The starting design is a nanobody that lies across a strand and a helix of its target, the small ribosomal subunit protein eS24 from Methanothrix. All structures and binding outcomes here come from computation, not measurement.

Target: MDIEIVSERENPLLKRREIVLKVIHGEGPTPTRKSVVERLAAIKDSKPGLVVVRKMNSLFGRRESIAHARIYESEERMRQVENPHIVKRNVFTEQKEAS

Starting design, numbered sequentially along the chain: QVQLVESGGGLVQAGDSLRLSCAASGRIDSNYKMAWFRQAPGKEREFVAAIRWGDGGTYYADSVRGRFTISKDNAKNTVNLRMNSLKSEDTAIYYCAALPMTRNPRTGHLRIREYWGQGTQVTVSS

Predicted complex (target, then binder):
């Protein structure tokens, strides 16, 4: 997939970078939050544990999605600032449940 | 524009070391990021390590930090991944990626067009 950074601003009060990006996935499946987190970490010199995708919406009739992401300076800051439900949703290392 | 070919995969035992290499065909500018990703069966491709081509700055996923080392060789136009203390969880197809950053001339937005190799299989038996 290709990525286009639509906007990016630093938020020094919350010690995070706030990014709006377009994901151009073409004929591939709609990307997951995990896939966006993994790619953005590589692109922005970070690691997946510091990247949160808050919101991702597909554009009707297009093979593109808009994602709203935040990149924190530390996991400690992320836990202090970010909504716990969003942090949980953005954790992709799940402990296996018996099935 | 950039073609990537991985090599060095294979079958090894847990605790072993392995070295992957990625040969790049084509120009790599100093603003490129080169990376290794991996994909285990039934899972999504996940970030492993990245290196900035210009200054050699490195970044690692937590799951491999301290065990894996990414490096580059400017003269050979290669990116390498040294993998130590391998675990069965490291079993995957390993992909080399090039992540150039350019500007979309119509919008001025930063654009990242991903280039991928075909991958090399690493299998770690217990």
């Amino acid at each position: 997939m290709d990525i286009e950074i639509v906007s990016e601003r630093e938020n020094p009060l919350l010690k995070r970078r706030e990014i709006v990006l377009k994901v151009i996935h073409g004929e591939g499946p709609t990307p997951t939050r995990k896939s966006v987190v993994e790619r953005l970490a590589a692109i922005k010199d970070s690691k997946p544990g510091l990247v949160v995708v808050r919101k991702m919406n597909s554009l009707f009739g297009r093979r593109e999605s808009i994602a709203h992401a935040r990149i924190y300076e530390s996991e400690e800051r992320m836990r202090q600032v970010e909504n716990p439900h969003i942090v949980k949703r953005n954790v992709f290392t799940e402990q296996k449940e018996a099935s | 524009q950039v073609q990537l070919v991985e090599s060095g995969g294979g079958l090894v035992q847990a605790g072993d070391s392995l070295r992957l290499s990625c040969a790049a065909s084509g120009r790599i500018d100093s603003n490129y990021k080169m990376a290794w990703f991996r994909q285990a069966p039934g899972k999504e491709r996940e970030f492993v390590a990245a290196i900035r081509w210009g200054d050699g700055g490195t970044y690692y996923a937590d799951s491999v930090r301290g065990r894996f080392t990414i490096s580059k060789d400017n003269a050979k136009n290669t990116v390498n991944l040294r993998m130590n203390s391998l675990k069965s969880e490291d079993t995957a197809i390993y992909y080399c990626a090039a992540l150039p950053m350019t500007r979309n001339p119509r919008t001025g937005h930063l654009r990242i067009r991903e280039y991928w190799g075909q991958g090399t299989q690493v299998t770690v038996s217990s």

CDR3 runs alongside the target's first strand, with binder L110 and I112 making backbone hydrogen bonds to target I5 and I3. Framework residues F37 and F47 rest on the target helix around A42. Salt bridges surround this patch: binder K33 and R52 to target D45, binder D62 to target K47, binder R111 to target D2, and binder E114 to target R39. Each candidate mutates the working design, the best so far, and is compared with it.

The first candidate combines K33Y and E114F, which is predicted to be very harmful to binding. K33 in CDR1 pairs with target D45, and E114 in CDR3 with target R39. Aromatic rings can replace neither salt bridge, a plausible reason why no reliable complex emerges, though the two mutations cannot be judged separately.

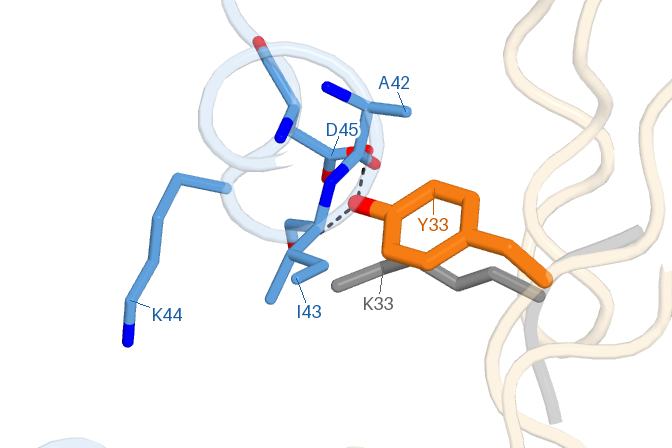
K33Y near target A42, I43, K44 and D45, with the old side chain gray, the new one orange and target residues blue. These views use one predicted model apiece and draw its polar contacts as dashes; a bond that most other predictions lack is treated as absent in the text.

The modeled complex suggests that L110A with R111H loosens binding greatly. In CDR3, L110 packs against target I5 and R111 pairs with target D2. Alanine offers less hydrophobic surface and histidine is mostly uncharged. The placement becomes uncertain, and either change could be responsible.

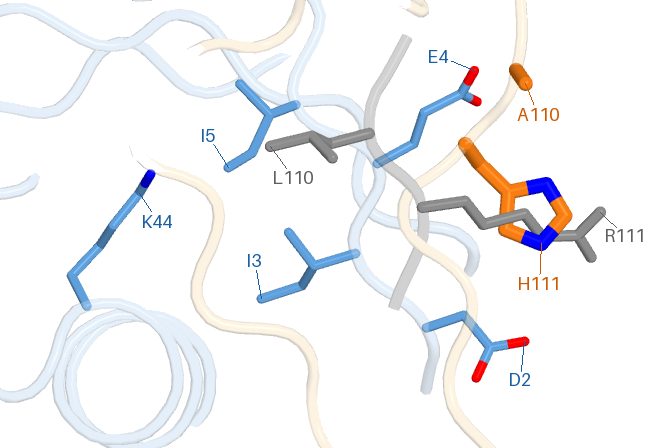
L110A and R111H beside target D2, I3, E4, I5 and K44.

With Y59R and L110I, predicted binding comes out about equal to the starting design's. Isoleucine keeps leucine's backbone bond and packing with target I5. In CDR2, Y59 lies against target D45, while arginine also reaches S46 and hydrogen bonds to the backbone of both. Binder F47 and R52 lose some packing, perhaps offsetting that gain. Neither mutation is kept.

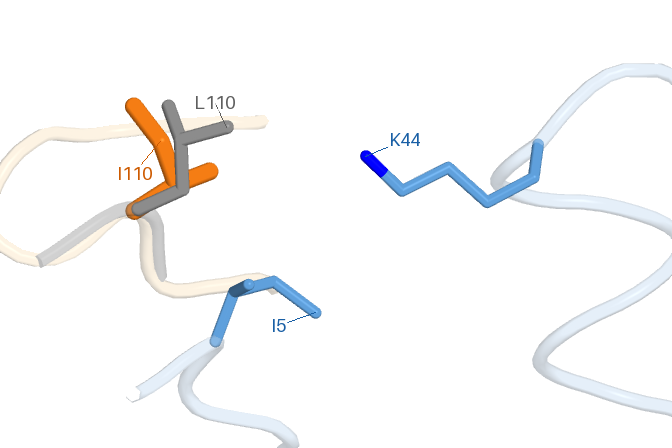
L110I with target I5 and K44.

Against the starting design, the M101F variant wins on predicted affinity. This CDR3 methionine only grazes target I43, whereas phenylalanine packs against it, and binder N104 gains contact with target E4. A broad, rigid ring probably covers the hydrophobic isoleucine better. M101F enters the working design.

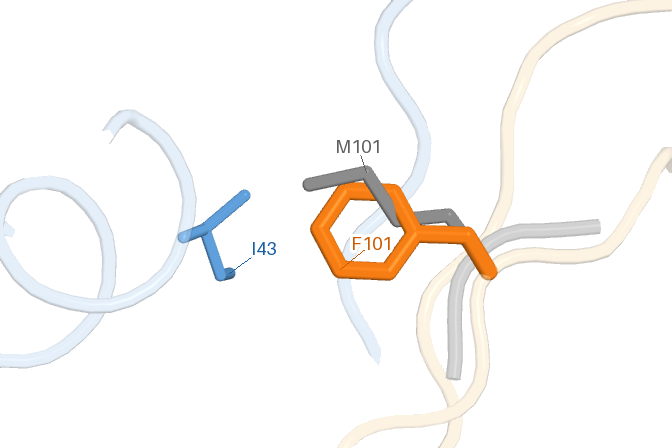
M101F next to target I43.

Honestly, Y59R on its own looks like a step backward in the model. Arginine again extends tyrosine's contact with target D45 to S46 and bonds to the D45 backbone, but it forms no salt bridge. The added contacts do not explain the loss, and tyrosine stays.

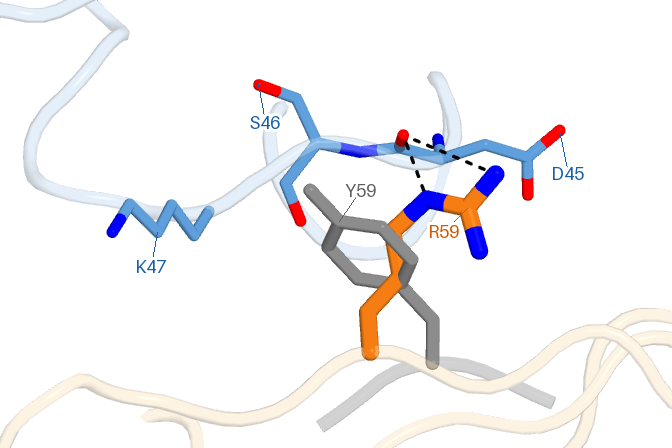
Y59R near target D45, S46 and K47.

If R52K and H109M are introduced, binding is expected to weaken sharply. Lysine preserves the CDR2 salt bridge to target D45. In CDR3, however, methionine gives up histidine's hydrogen bond to target E4 and its packing on I5 and V6, and binder T107 loses its own bond to E4. That points toward H109M, although neither mutation is tried alone.

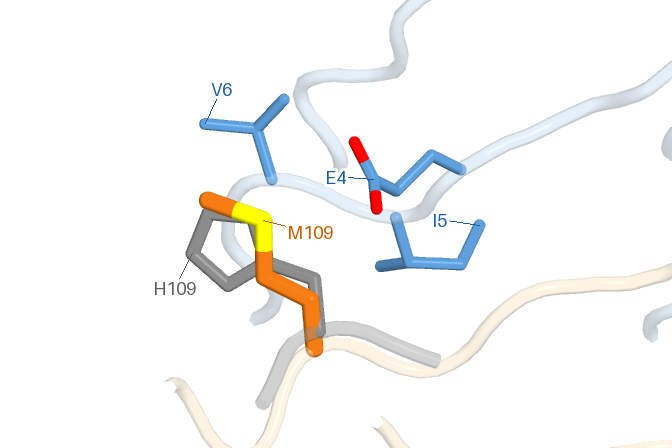
H109M alongside target E4, I5 and V6.

K33Q is predicted to be highly damaging. The lysine donates hydrogen bonds to the backbone of target A42 and I43, at the helix's end, while pairing with D45. Glutamine is polar but neutral, and it yields no dependable pose. Positive charge seems to matter here, which would also fit the result with K33Y.

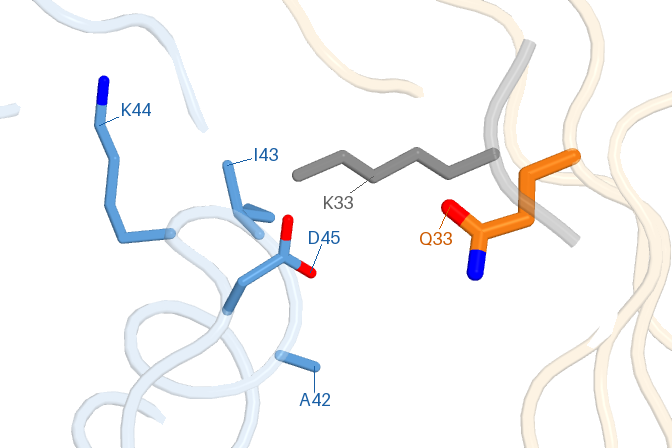
K33Q with target A42, I43, K44 and D45.

Modeling suggests that L99F tightens binding relative to the working design. The CDR3 leucine hardly reaches target A42, but phenylalanine packs on both A42 and I43, probably filling spare room over the helix. Binder R45 also no longer sits near the like-charged target R39, while binder E114 loses its packing there. L99F is carried forward with M101F.

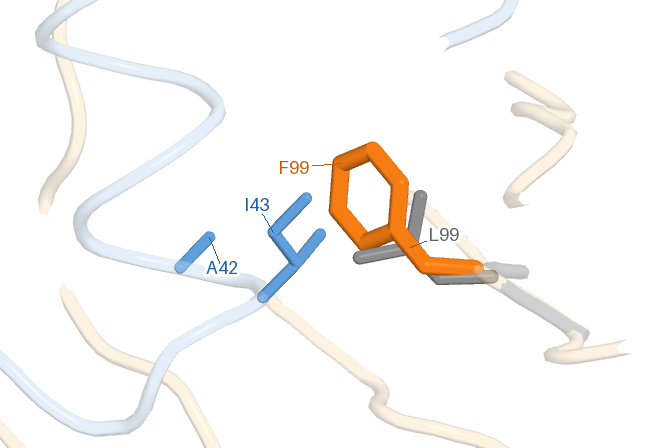
L99F beside target A42 and I43.

With N104Q, computed binding comes out far weaker than for the working design. N104 in CDR3 lies against target E4 and hydrogen bonds to it. Glutamine carries the same amide one carbon farther out, yet the complex cannot be placed with confidence, suggesting a tight geometric requirement.

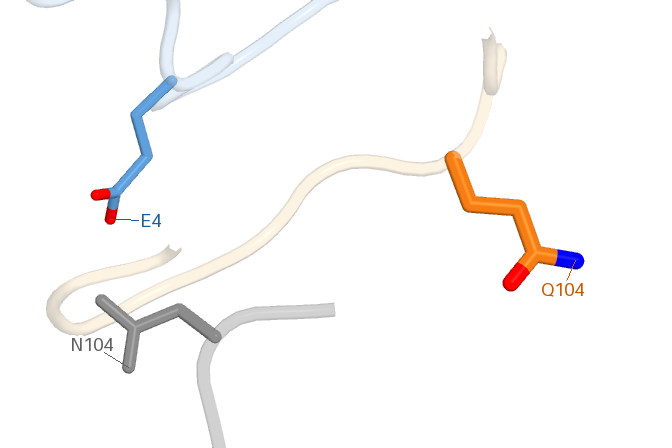
N104Q near target E4, overlaid on the working design's pose.

The E114D variant loses heavily on predicted affinity. Glutamate touches target M1, bonds to its backbone and forms the salt bridge with R39. Aspartate keeps the charge but may be too short to serve both partners. Without a trustworthy pose, that remains an inference.

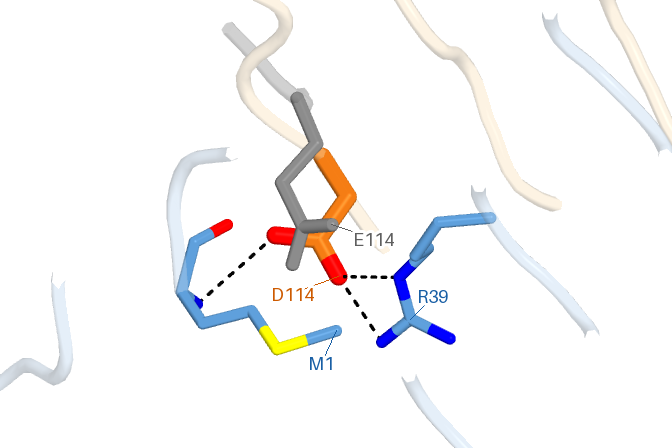
E114D with target M1 and R39.

F101D looks like a big step backward computationally, with no convincing complex. It replaces the ring on target I43 with a carboxylate, which is costly to shield from water and could be repelled by nearby target D45. The ranking of phenylalanine, then methionine, then aspartate suggests a site that rewards hydrophobic coverage.

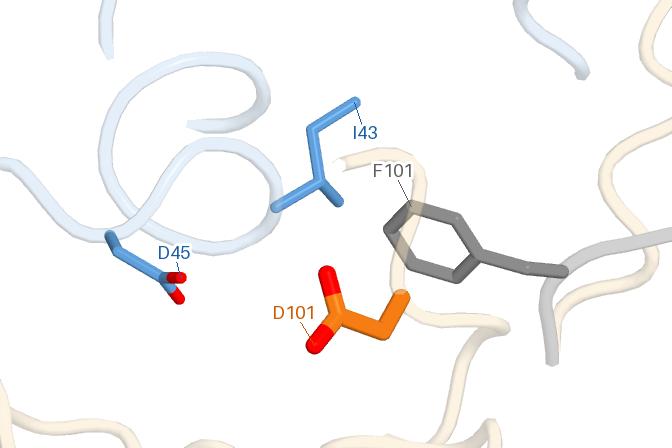
F101D near target I43 and D45, overlaid on the working design's pose.

Introduce A35G and I112R, and binding is expected to fall steeply. A35 in CDR1 only brushes target A42, whereas I112 sits among target I3, I5 and I43. No settled pose results. A charge in that hydrophobic cluster is the likelier problem, but glycine could also loosen the nanobody's fold.

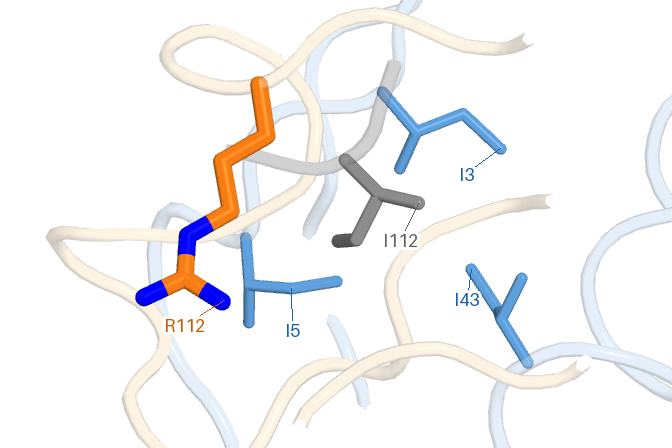
I112R among target I3, I5 and I43, overlaid on the working design's pose.

For predicted binding, N104T is severely harmful. Threonine can form hydrogen bonds, but it is shorter than asparagine and branches near the backbone, so it may miss target E4 or disturb the loop. As with glutamine, the docking is unreliable.

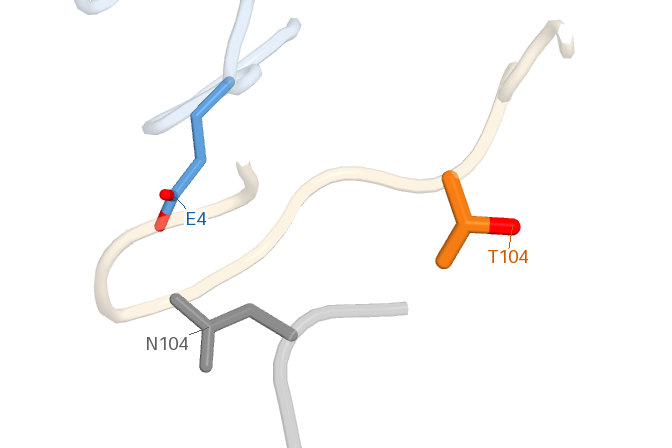
N104T near target E4, overlaid on the working design's pose.

The model suggests that T107H loosens binding considerably. Histidine keeps this CDR3 threonine's hydrogen bond to target E4. The losses are in the framework, where binder E44 leaves target T32 and binder F47 loses its backbone bond to target E38. The larger ring may shift how the whole nanobody sits.

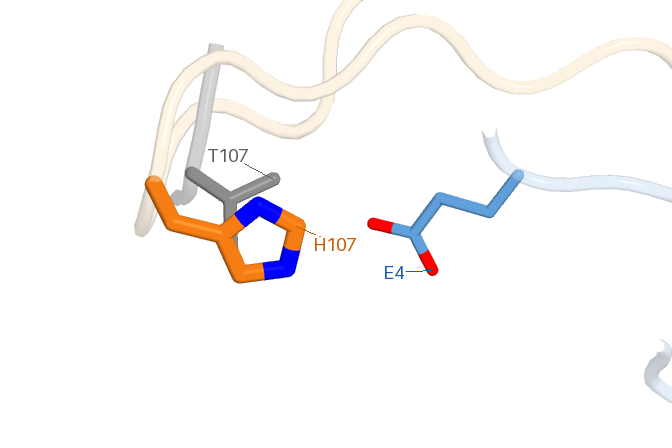
T107H beside target E4.

With I112V, predicted binding is about level with the working design. Valine retains the backbone bond to target I3 and the packing on I43, but gives up isoleucine's packing on I3 and I5. Binder F99 meanwhile gains contact with target R39. A slightly smaller hydrophobe seems tolerable, but it brings no advantage and I112 stays.

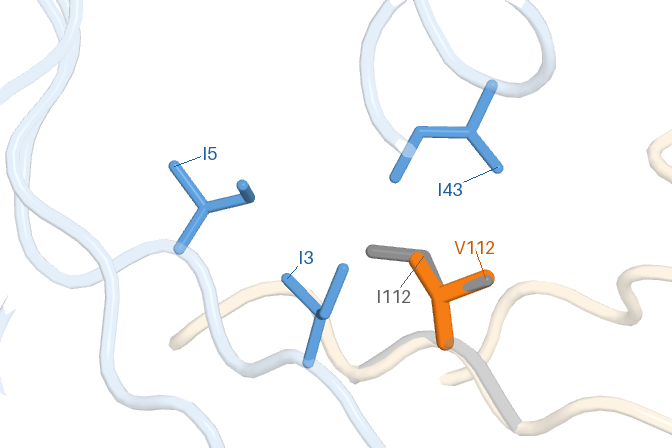
I112V with target I3, I5 and I43.

The variant carrying R111D and R113M loses badly on computed affinity and has no credible pose. In the working design, both CDR3 arginines pack against target D2 and form salt bridges with it. The mutations remove both and put an acid beside an already acidic strand. Repulsion is a reasonable guess, but their separate effects are unknown.

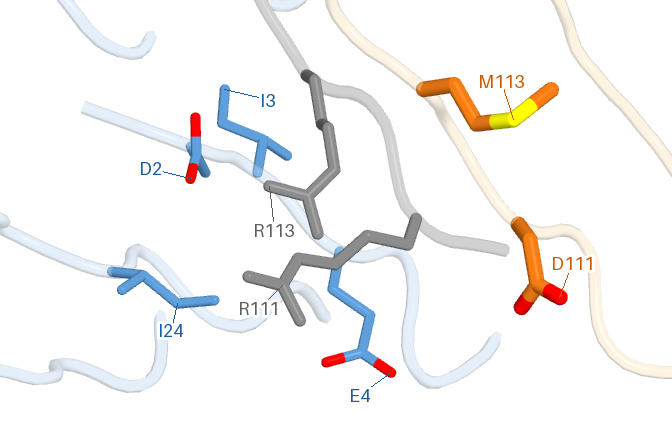
R111D and R113M near target D2, I3, E4 and I24.

The A50H and F101L mutant looks like a major setback in the model. A50 in CDR2 just skims target A42, and histidine adds a hydrogen bond to target D45. But binder F37 and F47 lose their packing on A42, and binder E44 its packing on target T32. Leucine at 101 fails to hold phenylalanine's contact with target I43. Crowding at 50, poorer coverage at 101, or both could be to blame.

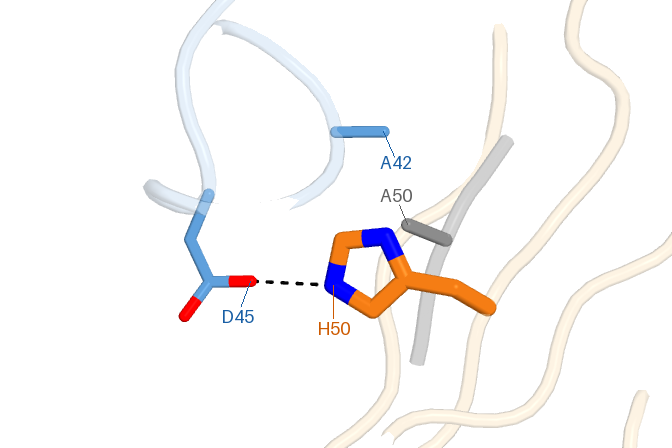
A50H beside target A42 and D45.

If N104A is introduced, binding is expected to weaken greatly. Alanine has no amide to offer target E4, and the pose is again undetermined. Since longer, branched and smaller replacements all fare poorly, asparagine's particular shape and hydrogen bonding appear to be needed, perhaps also to organize CDR3.

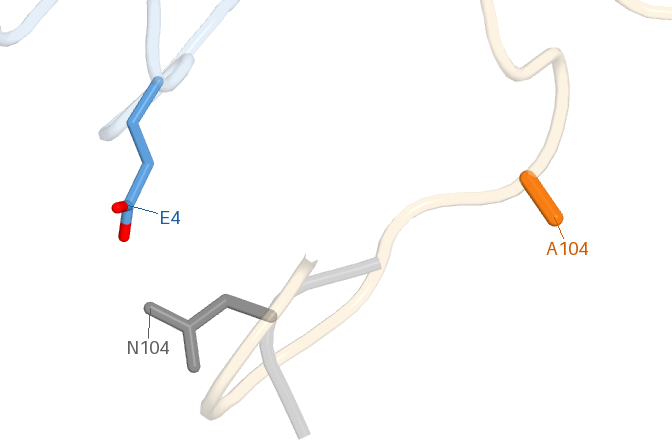
N104A near target E4, overlaid on the working design's pose.

Y59H together with R111Y is predicted to benefit binding. Where Y59 simply rests on target D45, histidine hydrogen bonds to it and to the backbone of A41 and A42, while packing on A42, D45 and S46. Y111 trades arginine's salt bridge with target D2 for a hydrogen bond and spreads its ring onto target E4 and I24, so positive charge is evidently not essential there. Binder D62 also no longer sits close to the like-charged target E75. Neither mutation can take sole credit, and both are kept.

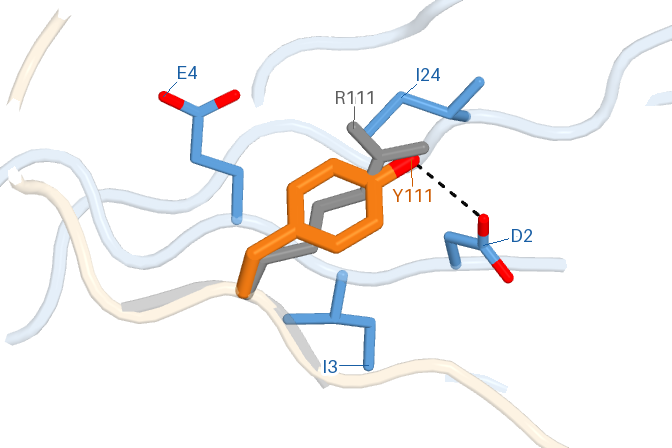
R111Y with target D2, I3, E4 and I24.

The best design overall thus carries Y59H, L99F, M101F and R111Y. It has a confidently modeled interface and is predicted to bind far better than the starting design.

Final design: QVQLVESGGGLVQAGDSLRLSCAASGRIDSNYKMAWFRQAPGKEREFVAAIRWGDGGTHYADSVRGRFTISKDNAKNTVNLRMNSLKSEDTAIYYCAAFPFTRNPRTGHLYIREYWGQGTQVTVSS

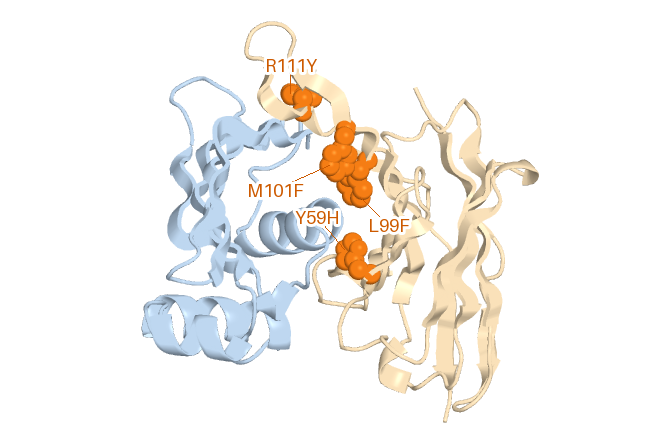
The whole final complex, with the target pale blue, the binder pale orange and the side chains that differ from the start as orange spheres.

For this target, the predictions favor a binder that pairs with the first strand and covers the hydrophobic face of the helix. Binder positions 110 and 112 supply the backbone pairing and suit aliphatic side chains, with some latitude in shape. Phenylalanines at 99 and 101 cover target I43, while framework F37 and F47 sit over A42.

The polar surroundings appear more exacting. Target E4 is best served by binder N104, T107 and H109, target D45 by positive charges at binder 33 and 52, and target M1 and R39 by the full reach of binder E114. Histidine at 59 and tyrosine at 111, favored as a pair, combine ring packing with hydrogen bonding.

The predictions argue against charge in the hydrophobic patch, neutralizing K33, shortening E114, replacing N104, and putting a bulky ring at 107. With less certainty, they also discourage bulk at 50 and acid facing target D2. Even a conservative swap, or one that adds a hydrogen bond, can lower predicted affinity, so each mutation has to be judged across the whole interface.